The binder covered a surface of the RNA 2',3'-cyclic phosphodiesterase from Streptomycetaceae that is built mostly from strands and loops. Arginines, histidines and aromatic side chains crowd this surface, offering both polar partners and flat rings to lie against.

Target sequence: MRLFVAVNPPARAVQELAAAASRLRDLPGADRLRWSESAGWHLTLAFLGDVPADEVPEISRKLAGVAAEHAGFRLRLGGGGTFGDRVLWCGVAGATAALRRLAEDVRDALDVTDDHRFHPHLTLARSRFGDRGMRAMADAMAGFRGVEWEAGEIRLMRSETGFGPARYSVVDGWRLRAQGRGELRDERTPRP

Starting binder, a 63-residue minibinder: SEEEEDMLMQDIKQQVDMEEYEKIFQKLLEENKKKGGKKSKLQIMLDALDVYYDEEEKKAKKQ

The two are predicted to dock like this:
């Protein structure tokens, strides 16, 4: 099984990003890209690769232990960038130091050796051969600032590849510790 | 930059069979060394991704 550990933005954050991404689809070149479906949007903490199914119970136990030692924290989606002309992404802001510590602890608990530093992002679209229009789309995302939301759960995710668009399914999930009372906000912006 | 390489590798891991990708990457890395090492690591990573998808497309067409 190809497995990874992720934080998934809540429905309100997904809906807000979907509206912003919908405007990008009106830009030149958008129809040439492979767009990620909003149902599959996630922030990857650790990639595990191919894992035998009989190892999943131990992985789940370790992840439950990590989740129990981390409080929930506040994030927001915002901004955009590219990797060359091949990947279009949305940025992450807020308590990114807490997100990095969670990712590091997940990687340590699962013995994931990775020479690459953790930099959170959300992939919006890809291009197999590169698309010069991606930079204009990333620039259009520069002003996007999502609502604040709680990262309150980690999930073990399964990825299926080699048969069209990437497909993701949830294997299991664990709640982080509750934050202090009264700090969780409604995603709607208060009106004066 | 090193941040871009880190972020791109995280994304590549989500999309590809890393065993297959790594073989391609190492081959292209060695070819770059023989040619004087002029391509950046980021460019080699992207070139390897192109080769990976080309090979996957050929496998799909054989079916």
């Amino acid at each position: 099984m190809r497995l990874f550990v992720a934080v998934n933005p809540p429905a309100r954050a997904v809906q807000e990003l979907a509206a912003a991404a919908s405007r990008l689809r009106d830009l030149p070149g958008a129809d040439r890209l492979r767009w990620s479906e909003s149902a599959g949007w996630h922030l990857t903490l650790a990639f595990l690769g191919d894992v035998p199914a009989d190892e999943v119970p131990e992985i789940s136990r370790k992840l439950a232990g990590v989740a129990a030692e981390h409080a929930g924290f506040r994030l927001r989606l915002g901004g955009g960038g590219t990797f060359g002309d091949r990947v279009l992404w949305c940025g992450v802001a807020g308590a990114t130091a807490a997100l990095r510590r969670l990712a590091e602890d997940v990687r340590d608990a699962l013995d994931v050796t990775d020479d690459h530093r953790f930099h959170p992002h959300l992939t919006l679209a890809r291009s197999r051969f590169g698309d010069r229009g991606m930079r204009a789309m990333a620039d259009a995302m520069a002003g996007f600032r999502g609502v604040e939301w709680e990262a309150g759960e980690i999930r073990l995710m399964r990825s299926e590849t080699g048969f069209g668009p990437a497909r993701y399914s949830v294997v299991d999930g664990w709640r982080l510790r509750a934050q202090g009372r009264g700090e969780l906000r409604d995603e709607r912006t208060p009106r004066p | 930059s090193e941040e871009e390489e880190d972020m791109l590798m995280q994304d590549i891991k989500q999309q590809v069979d890393m065993e297959e990708y790594e073989k391609i990457f190492q081959k292209l890395l060695e070819e770059n060394k023989k040619k004087g090492g002029k391509k950046s690591k980021l460019q080699i990573m992207l070139d390897a991704l192109d080769v990976y998808y080309d090979e996957e497309e050929k496998k799909a067409k054989k079916q």

All structures and binding outcomes here came from computation, and none was measured experimentally. Each variant was compared with the parent sequence, the best design up to that point. The first parent was the starting binder, which could not be placed on the target with confidence.

## Variant 1: D11Y

D11Y replaced an acid with an aromatic ring in the binder's first helix, where Asp11 had no assignable contacts. Computed binding stayed about level. The placement remained uncertain, and the edit was dropped.

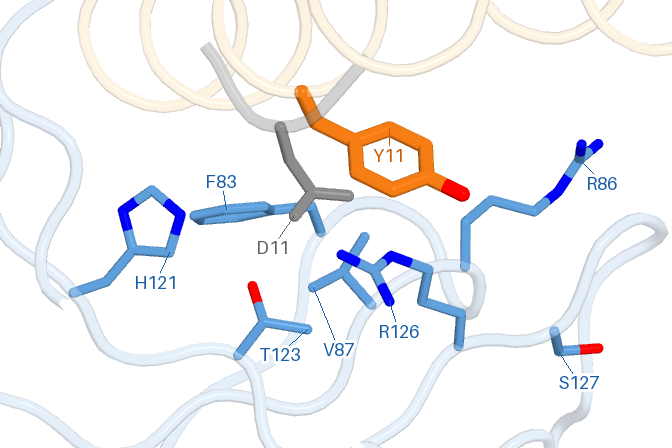
D11Y near target His121, Thr123 and Arg126, with the old side chain gray, the new one orange and target residues blue. Only one of the repeated predictions is pictured each time, with dashes for its possible hydrogen bonds; a bond that most other predictions lack is treated as absent in the text.

## Variant 2: L8V and E57K

L8V shortened a hydrophobic side chain in the first helix, and E57K reversed a charge in the third. Neither original residue had a known partner. The modelled interface deteriorated, and both edits were discarded. Without a reliable pose, contacts could not explain the loss.

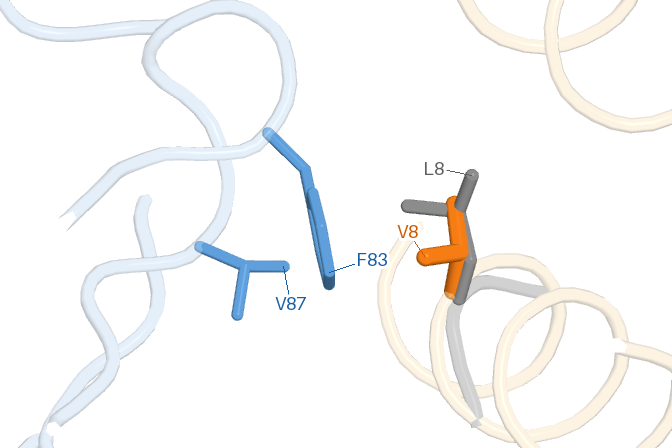
L8V beside target Phe83 and Val87, with the old binder superimposed on the new pose.

## Variant 3: L8M

L8M gave the binder's Leu8, still without a defined partner, a more flexible hydrophobic side chain. There was no appreciable predicted change. The binder's position stayed unresolved, and leucine was retained.

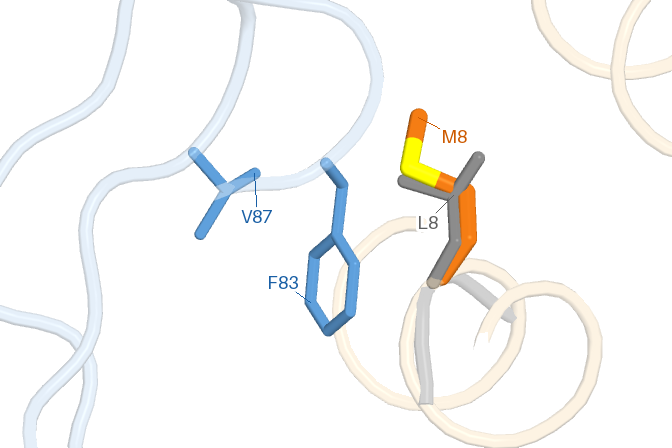
L8M with target Phe83 and Val87.

## Variant 4: L46Y

L46Y put a larger, aromatic residue in the third helix, where the binder's Leu46 had no established contacts. The modelled interface held roughly steady. No dependable pose emerged, and the parent sequence stood.

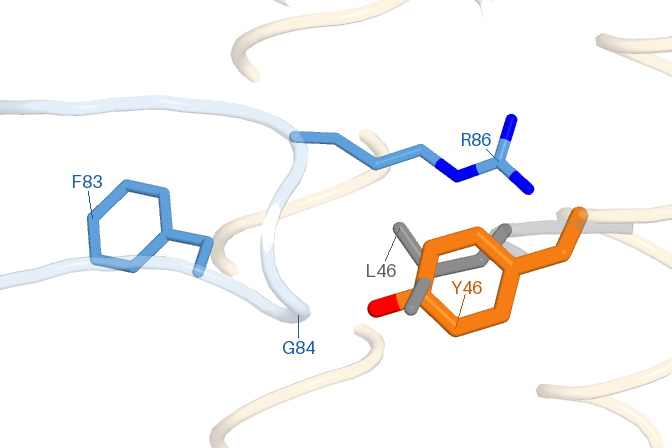
L46Y near target Phe83, Gly84 and Arg86.

## Variant 5: Q10Y

Q10Y exchanged an amide for a phenol ring at the binder's Gln10, whose partners were also unknown. Computed binding was essentially unchanged. The complex was still ill defined, and the tyrosine was not kept.

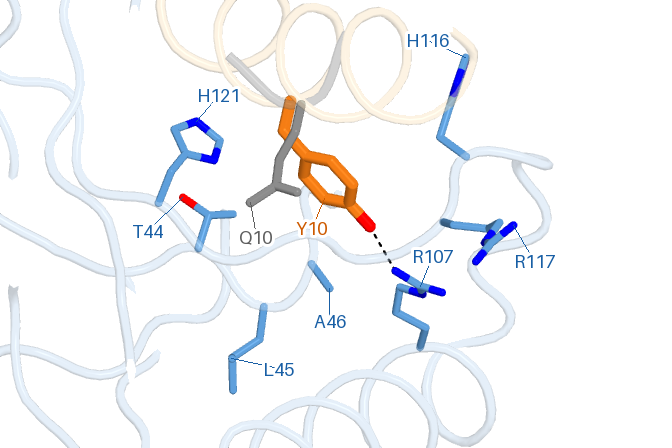
Q10Y near target Thr44, His116 and His121.

## Variant 6: D6E and M7L

D6E lengthened an acid and M7L introduced a branched side chain, at neighbouring first-helix positions with no trustworthy contacts. The pair brought a predicted loss and was set aside. The pose remained uncertain, and the effects of the two edits could not be separated.

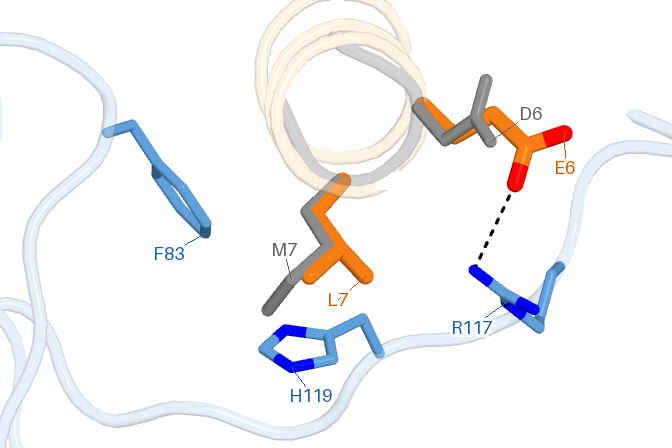
D6E and M7L near target Phe83, Arg117 and His119, with the old binder superimposed on the new pose.

## Variant 7: Y53H and E56Q

In the third helix, Y53H substituted a smaller ring and E56Q neutralized an acid. Neither old residue had a settled place on the target. The modelled interface improved, and this variant became the parent sequence.

The binder now had a credible pose, with its His53 resting against target Arg128 and its Gln56 making no consistent contact. Histidine may have fitted beside the arginine more easily than tyrosine, but neither edit was tested alone.

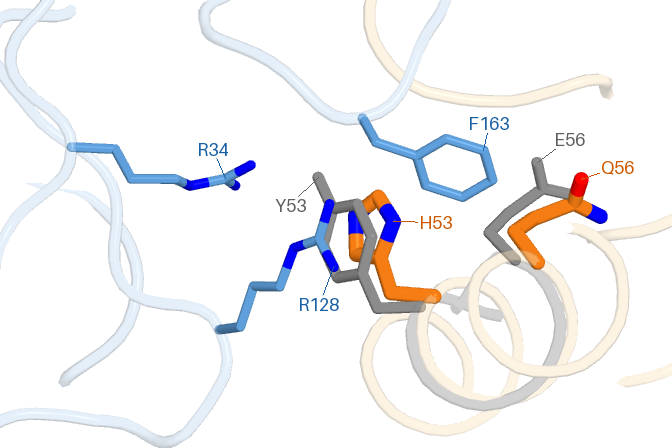
Y53H and E56Q with target Arg34, Arg128 and Phe163.

## Variant 8: M7L

M7L was tested alone in the new parent sequence, where the binder's Met7 nestled among target Phe83, Trp89, His119 and His121. Computed binding went down, and the pose became unreliable. Methionine was kept: its flexible, unbranched chain probably fitted between these rings in a way that leucine could not.

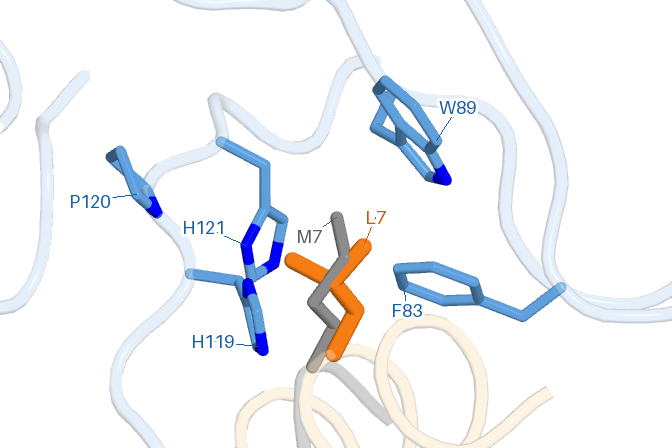
M7L among target Phe83, Trp89, His119 and His121.

## Variant 9: M7Q, D11N and D54N

M7Q, D11N and D54N placed amides at three binder positions. Met7 had occupied the target's aromatic cluster, while Asp11 touched target Val87, hydrogen-bonded to Thr123 and formed a salt bridge with Arg126. The binder's Asp54 had no regular partner.

The result was a predicted loss, with no clear placement, and none of the edits was retained. Putting a polar group among the rings or removing the charge of Asp11 could each have contributed.

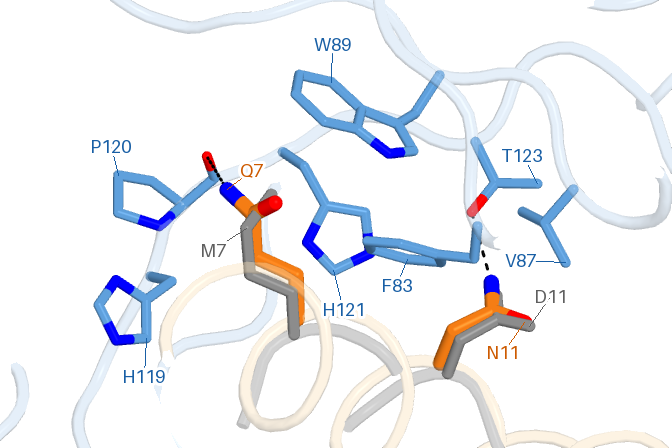
M7Q and D11N near target Phe83, Trp89, His121 and Thr123.

## Variant 10: Q15L

Q15L made the end of the first helix more hydrophobic, where the binder's Gln15 lay against target Arg126. The modelled interface deteriorated sharply, and the binder could no longer be positioned reliably. A polar amide probably suited these charged surroundings better than leucine. The parent sequence was unchanged.

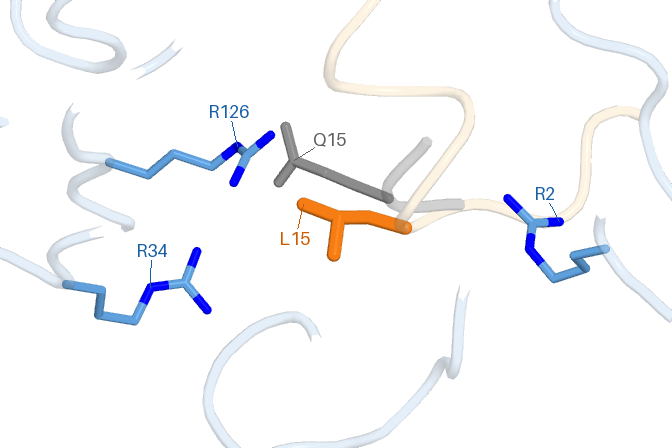
Q15L near target Arg2, Arg34 and Arg126, with the variant superimposed on the earlier pose.

## Variant 11: A60G

A60G removed the methyl group through which the binder's Ala60 touched target Phe163. Computed binding hardly moved. Glycine made no lasting contact, suggesting that this interaction contributed little. Alanine stayed.

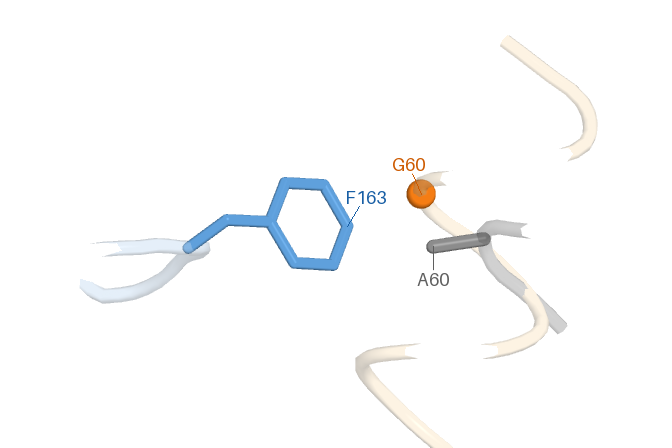
A60G beside target Phe163.

## Variant 12: K13W

K13W replaced a long cationic side chain with a bulky indole. The binder's Lys13 had lain along target Phe47, formed a salt bridge with Asp114 and used its backbone to hydrogen-bond to Arg2.

A predicted loss followed, the pose became uncertain, and the edit was dropped. Lysine probably suited the site because it offered a hydrocarbon stem to the ring and a charge to the acid, whereas tryptophan could not form the salt bridge.

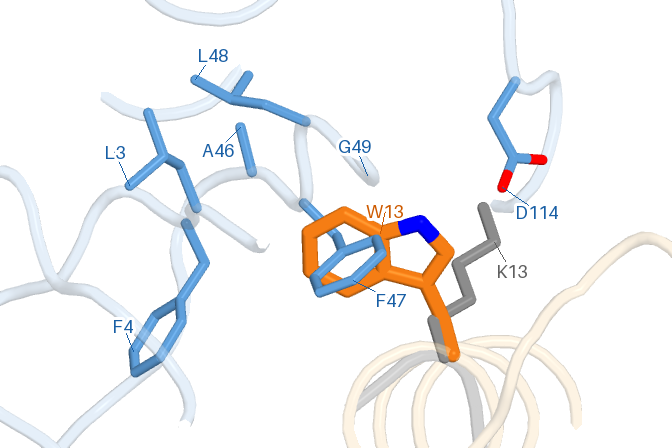
K13W near target Phe4, Phe47 and Asp114, with the variant superimposed on the earlier pose.

## Variant 13: A60L

A60L enlarged the binder's Ala60 at its contact with target Phe163. The modelled interface was about as good as before, and the parent sequence stood.

Leucine only grazed the ring. Elsewhere, the binder gained a hydrogen bond from the Met7 backbone to target His121 and a salt bridge from Asp47 to target Arg86, while its Asp11 left target Val87. With glycine also tolerated, position 60 appeared fairly indifferent to size.

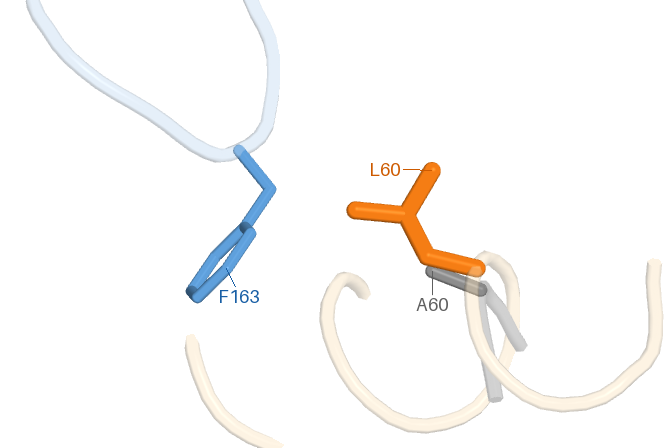
A60L beside target Phe163.

## Variant 14: E4A

E4A trimmed the binder's Glu4, which only brushed target Phe83, to a methyl group. Computed binding went up substantially, and the variant became the parent sequence.

Ala4 settled against Phe83 and the pose shifted, bringing the binder's Leu42 onto the same ring. New hydrogen bonds joined binder Asp11 to target His121 and the backbone of binder Gln14 to target Tyr168. In exchange, Asp11 lost target Val87 and its salt bridge with Arg126, and binder Gln10 left His121. Removing a long, charged group from beside a hydrophobic ring probably let the helices seat more favorably.

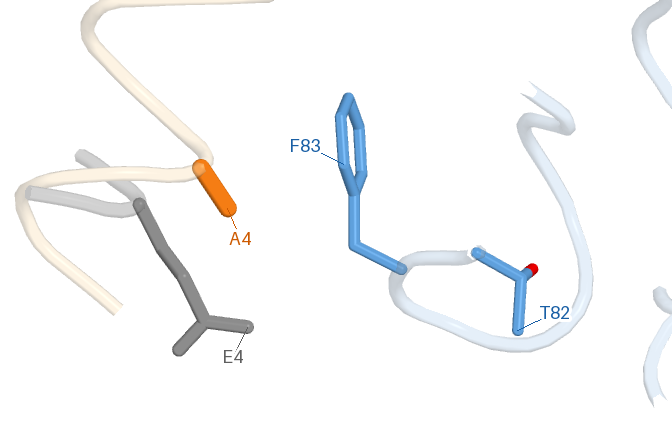
E4A next to target Thr82 and Phe83.

## Variant 15: E3V, D50E and K59F

This variant combined E3V, D50E and K59F. The binder's Glu3 had rested on target His119, and its Lys59 on target Phe163. Its Asp50 formed salt bridges with target Arg86 and Arg126 and lay against Arg128. The predicted loss was large, and all three edits were discarded.

Val3 still met His119, but Phe59 found no stable partner. Glu50 kept only the Arg86 bridge and now touched target Phe129. In the binder's first helix, Gln10 gained contacts with target His121 and the Thr44 backbone, and Asp11 traded its His121 hydrogen bond for the Arg126 salt bridge. The binder's Gln14 lost its backbone bonds to target Ser159 and Tyr168. The longer acid may have fitted the arginines poorly, though no edit was isolated.

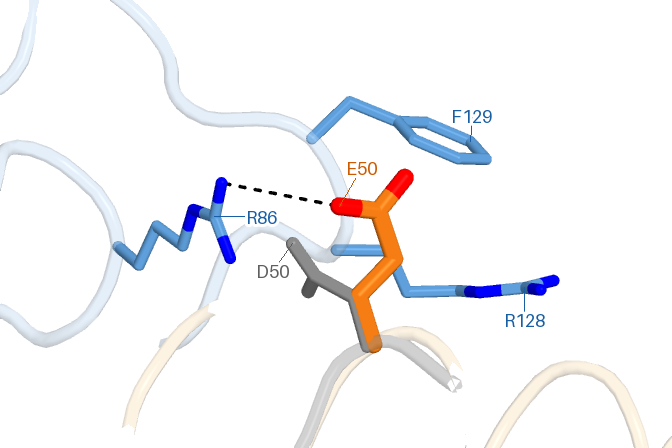
D50E with target Arg86, Arg128 and Phe129, with the old binder superimposed on the new pose.

## Variant 16: E3I, L28H and Q43D

E3I, L28H and Q43D each altered a different helix. The binder's Glu3 touched target His119, its Leu28 had no persistent target contact, and its Gln43 hydrogen-bonded to target Arg86 through both side chain and backbone. The modelled interface improved, and all three edits entered the parent sequence.

Ile3 remained on His119, and His28 stayed out of the interface. Asp43 kept the backbone bond and formed a salt bridge with Arg86. That charge pairing was a plausible source of the gain, but the other edits may have shared in it.

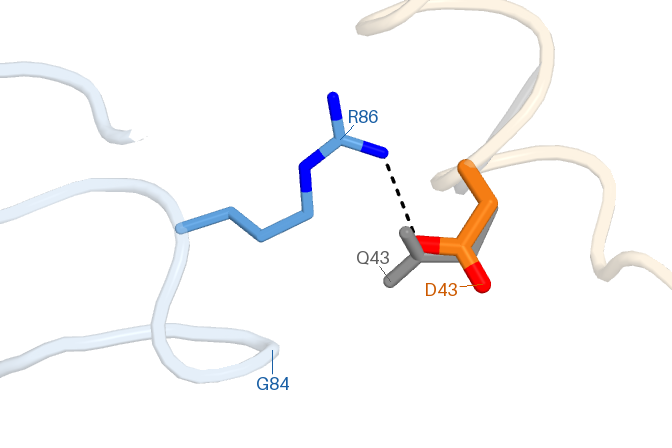
Q43D beside target Gly84 and Arg86.

## Variant 17: Q15Y

Q15Y introduced a ring at the binder's Gln15, which in this parent sequence made only light contact with target Thr161, Ala166 and Tyr168. Computed binding went down, so glutamine stayed.

Tyrosine skimmed those residues and also target Ser36, Gly40 and Thr123. Meanwhile, binder Gln10 left target Thr44, and binder Gln14 lost its backbone bond to target Ser159. Together with Q15L, this suggested that more hydrophobic side chains here unsettled the helix's fit.

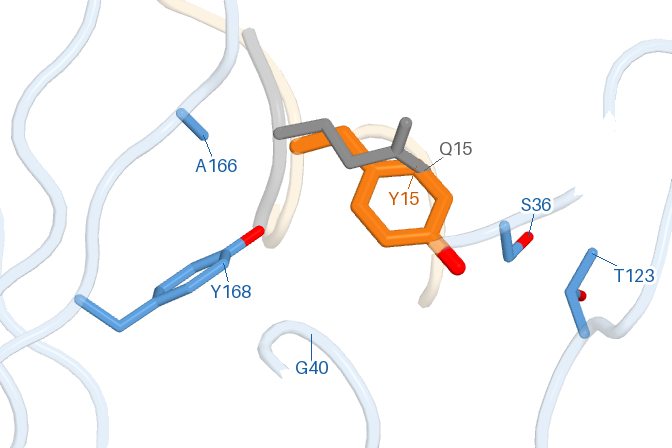
Q15Y near target Ser36, Gly40, Thr123, Ala166 and Tyr168.

## Variant 18: E5A and Q10L

E5A and Q10L removed two polar groups from the first helix. The binder's Glu5 had lightly touched target His116, and its Gln10 lay against target Thr44. The modelled interface deteriorated, and neither edit was kept.

Leu10 still met Thr44, while Ala5 had no steady partner. The binder's Lys13 gained a hydrogen bond to target His116, but its Asp6 lost its hydrogen bonds to target His119 and the Arg117 backbone, along with its packing against Arg117. Disruption of this network may explain the loss, though either edit could have caused it.

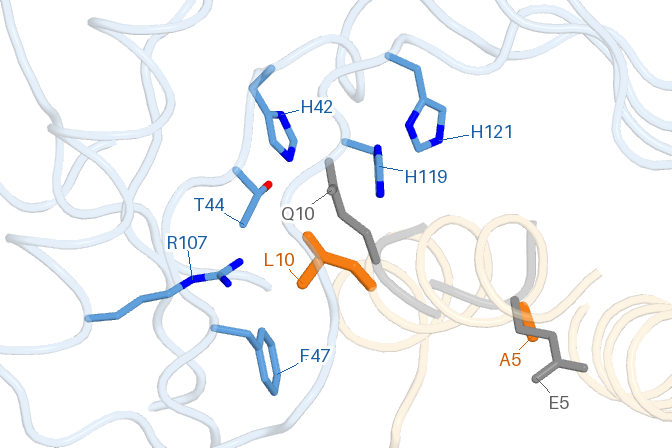
E5A and Q10L near target His42, Thr44, His119 and His121.

## The final design

The best design was variant 16, carrying E3I, E4A, L28H, Q43D, Y53H and E56Q. It showed a large predicted gain over the start and had a confidently modelled interface.

Final sequence: SEIAEDMLMQDIKQQVDMEEYEKIFQKHLEENKKKGGKKSKLDIMLDALDVYHDEQEKKAKKQ

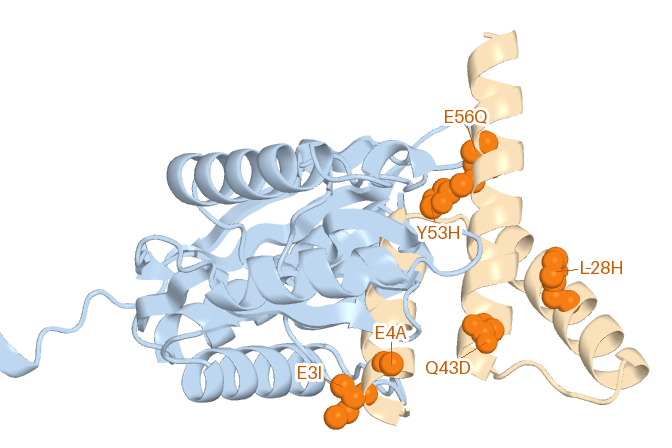
The whole final complex, with the target pale blue, the binder pale orange and the side chains that differ from the start shown as orange spheres.

## What the predictions favored

The predictions favored a hydrophobic patch around target Phe83, supplied by binder Ala4, Met7, Leu8 and Leu42. Single edits supported a small, uncharged residue at position 4 and flexible methionine at position 7, which also reached target Trp89, His119 and His121.

Polar residues anchored the rest of the first helix. Binder Asp6 bonded to target Arg117 and His119, Asp11 to target His121 and Thr123, and Lys13 to target Asp114. The binder's Gln14 linked target Gly40, Thr44, Ser159 and Tyr168, although it was never edited.

Along the third helix, the models favored acids facing the target's arginines. Binder Asp43, Asp47 and Asp50 paired with Arg86, and Asp50 also with Arg126, while binder Asp54 met Arg34 and Arg128 and Glu57 met Arg34. The binder's His53 lay against Arg34 and hydrogen-bonded to Arg126. Support for these positions came from contacts and combined edits, so their individual value remained uncertain.

The predictions argued against glutamate at binder position 4, leucine at 7, tryptophan at 13, and leucine or tyrosine at 15. More tentatively, they discouraged lengthening Asp50 or removing the polar groups at 5 and 10 together. Neither shrinking nor enlarging position 60 offered a computed advantage.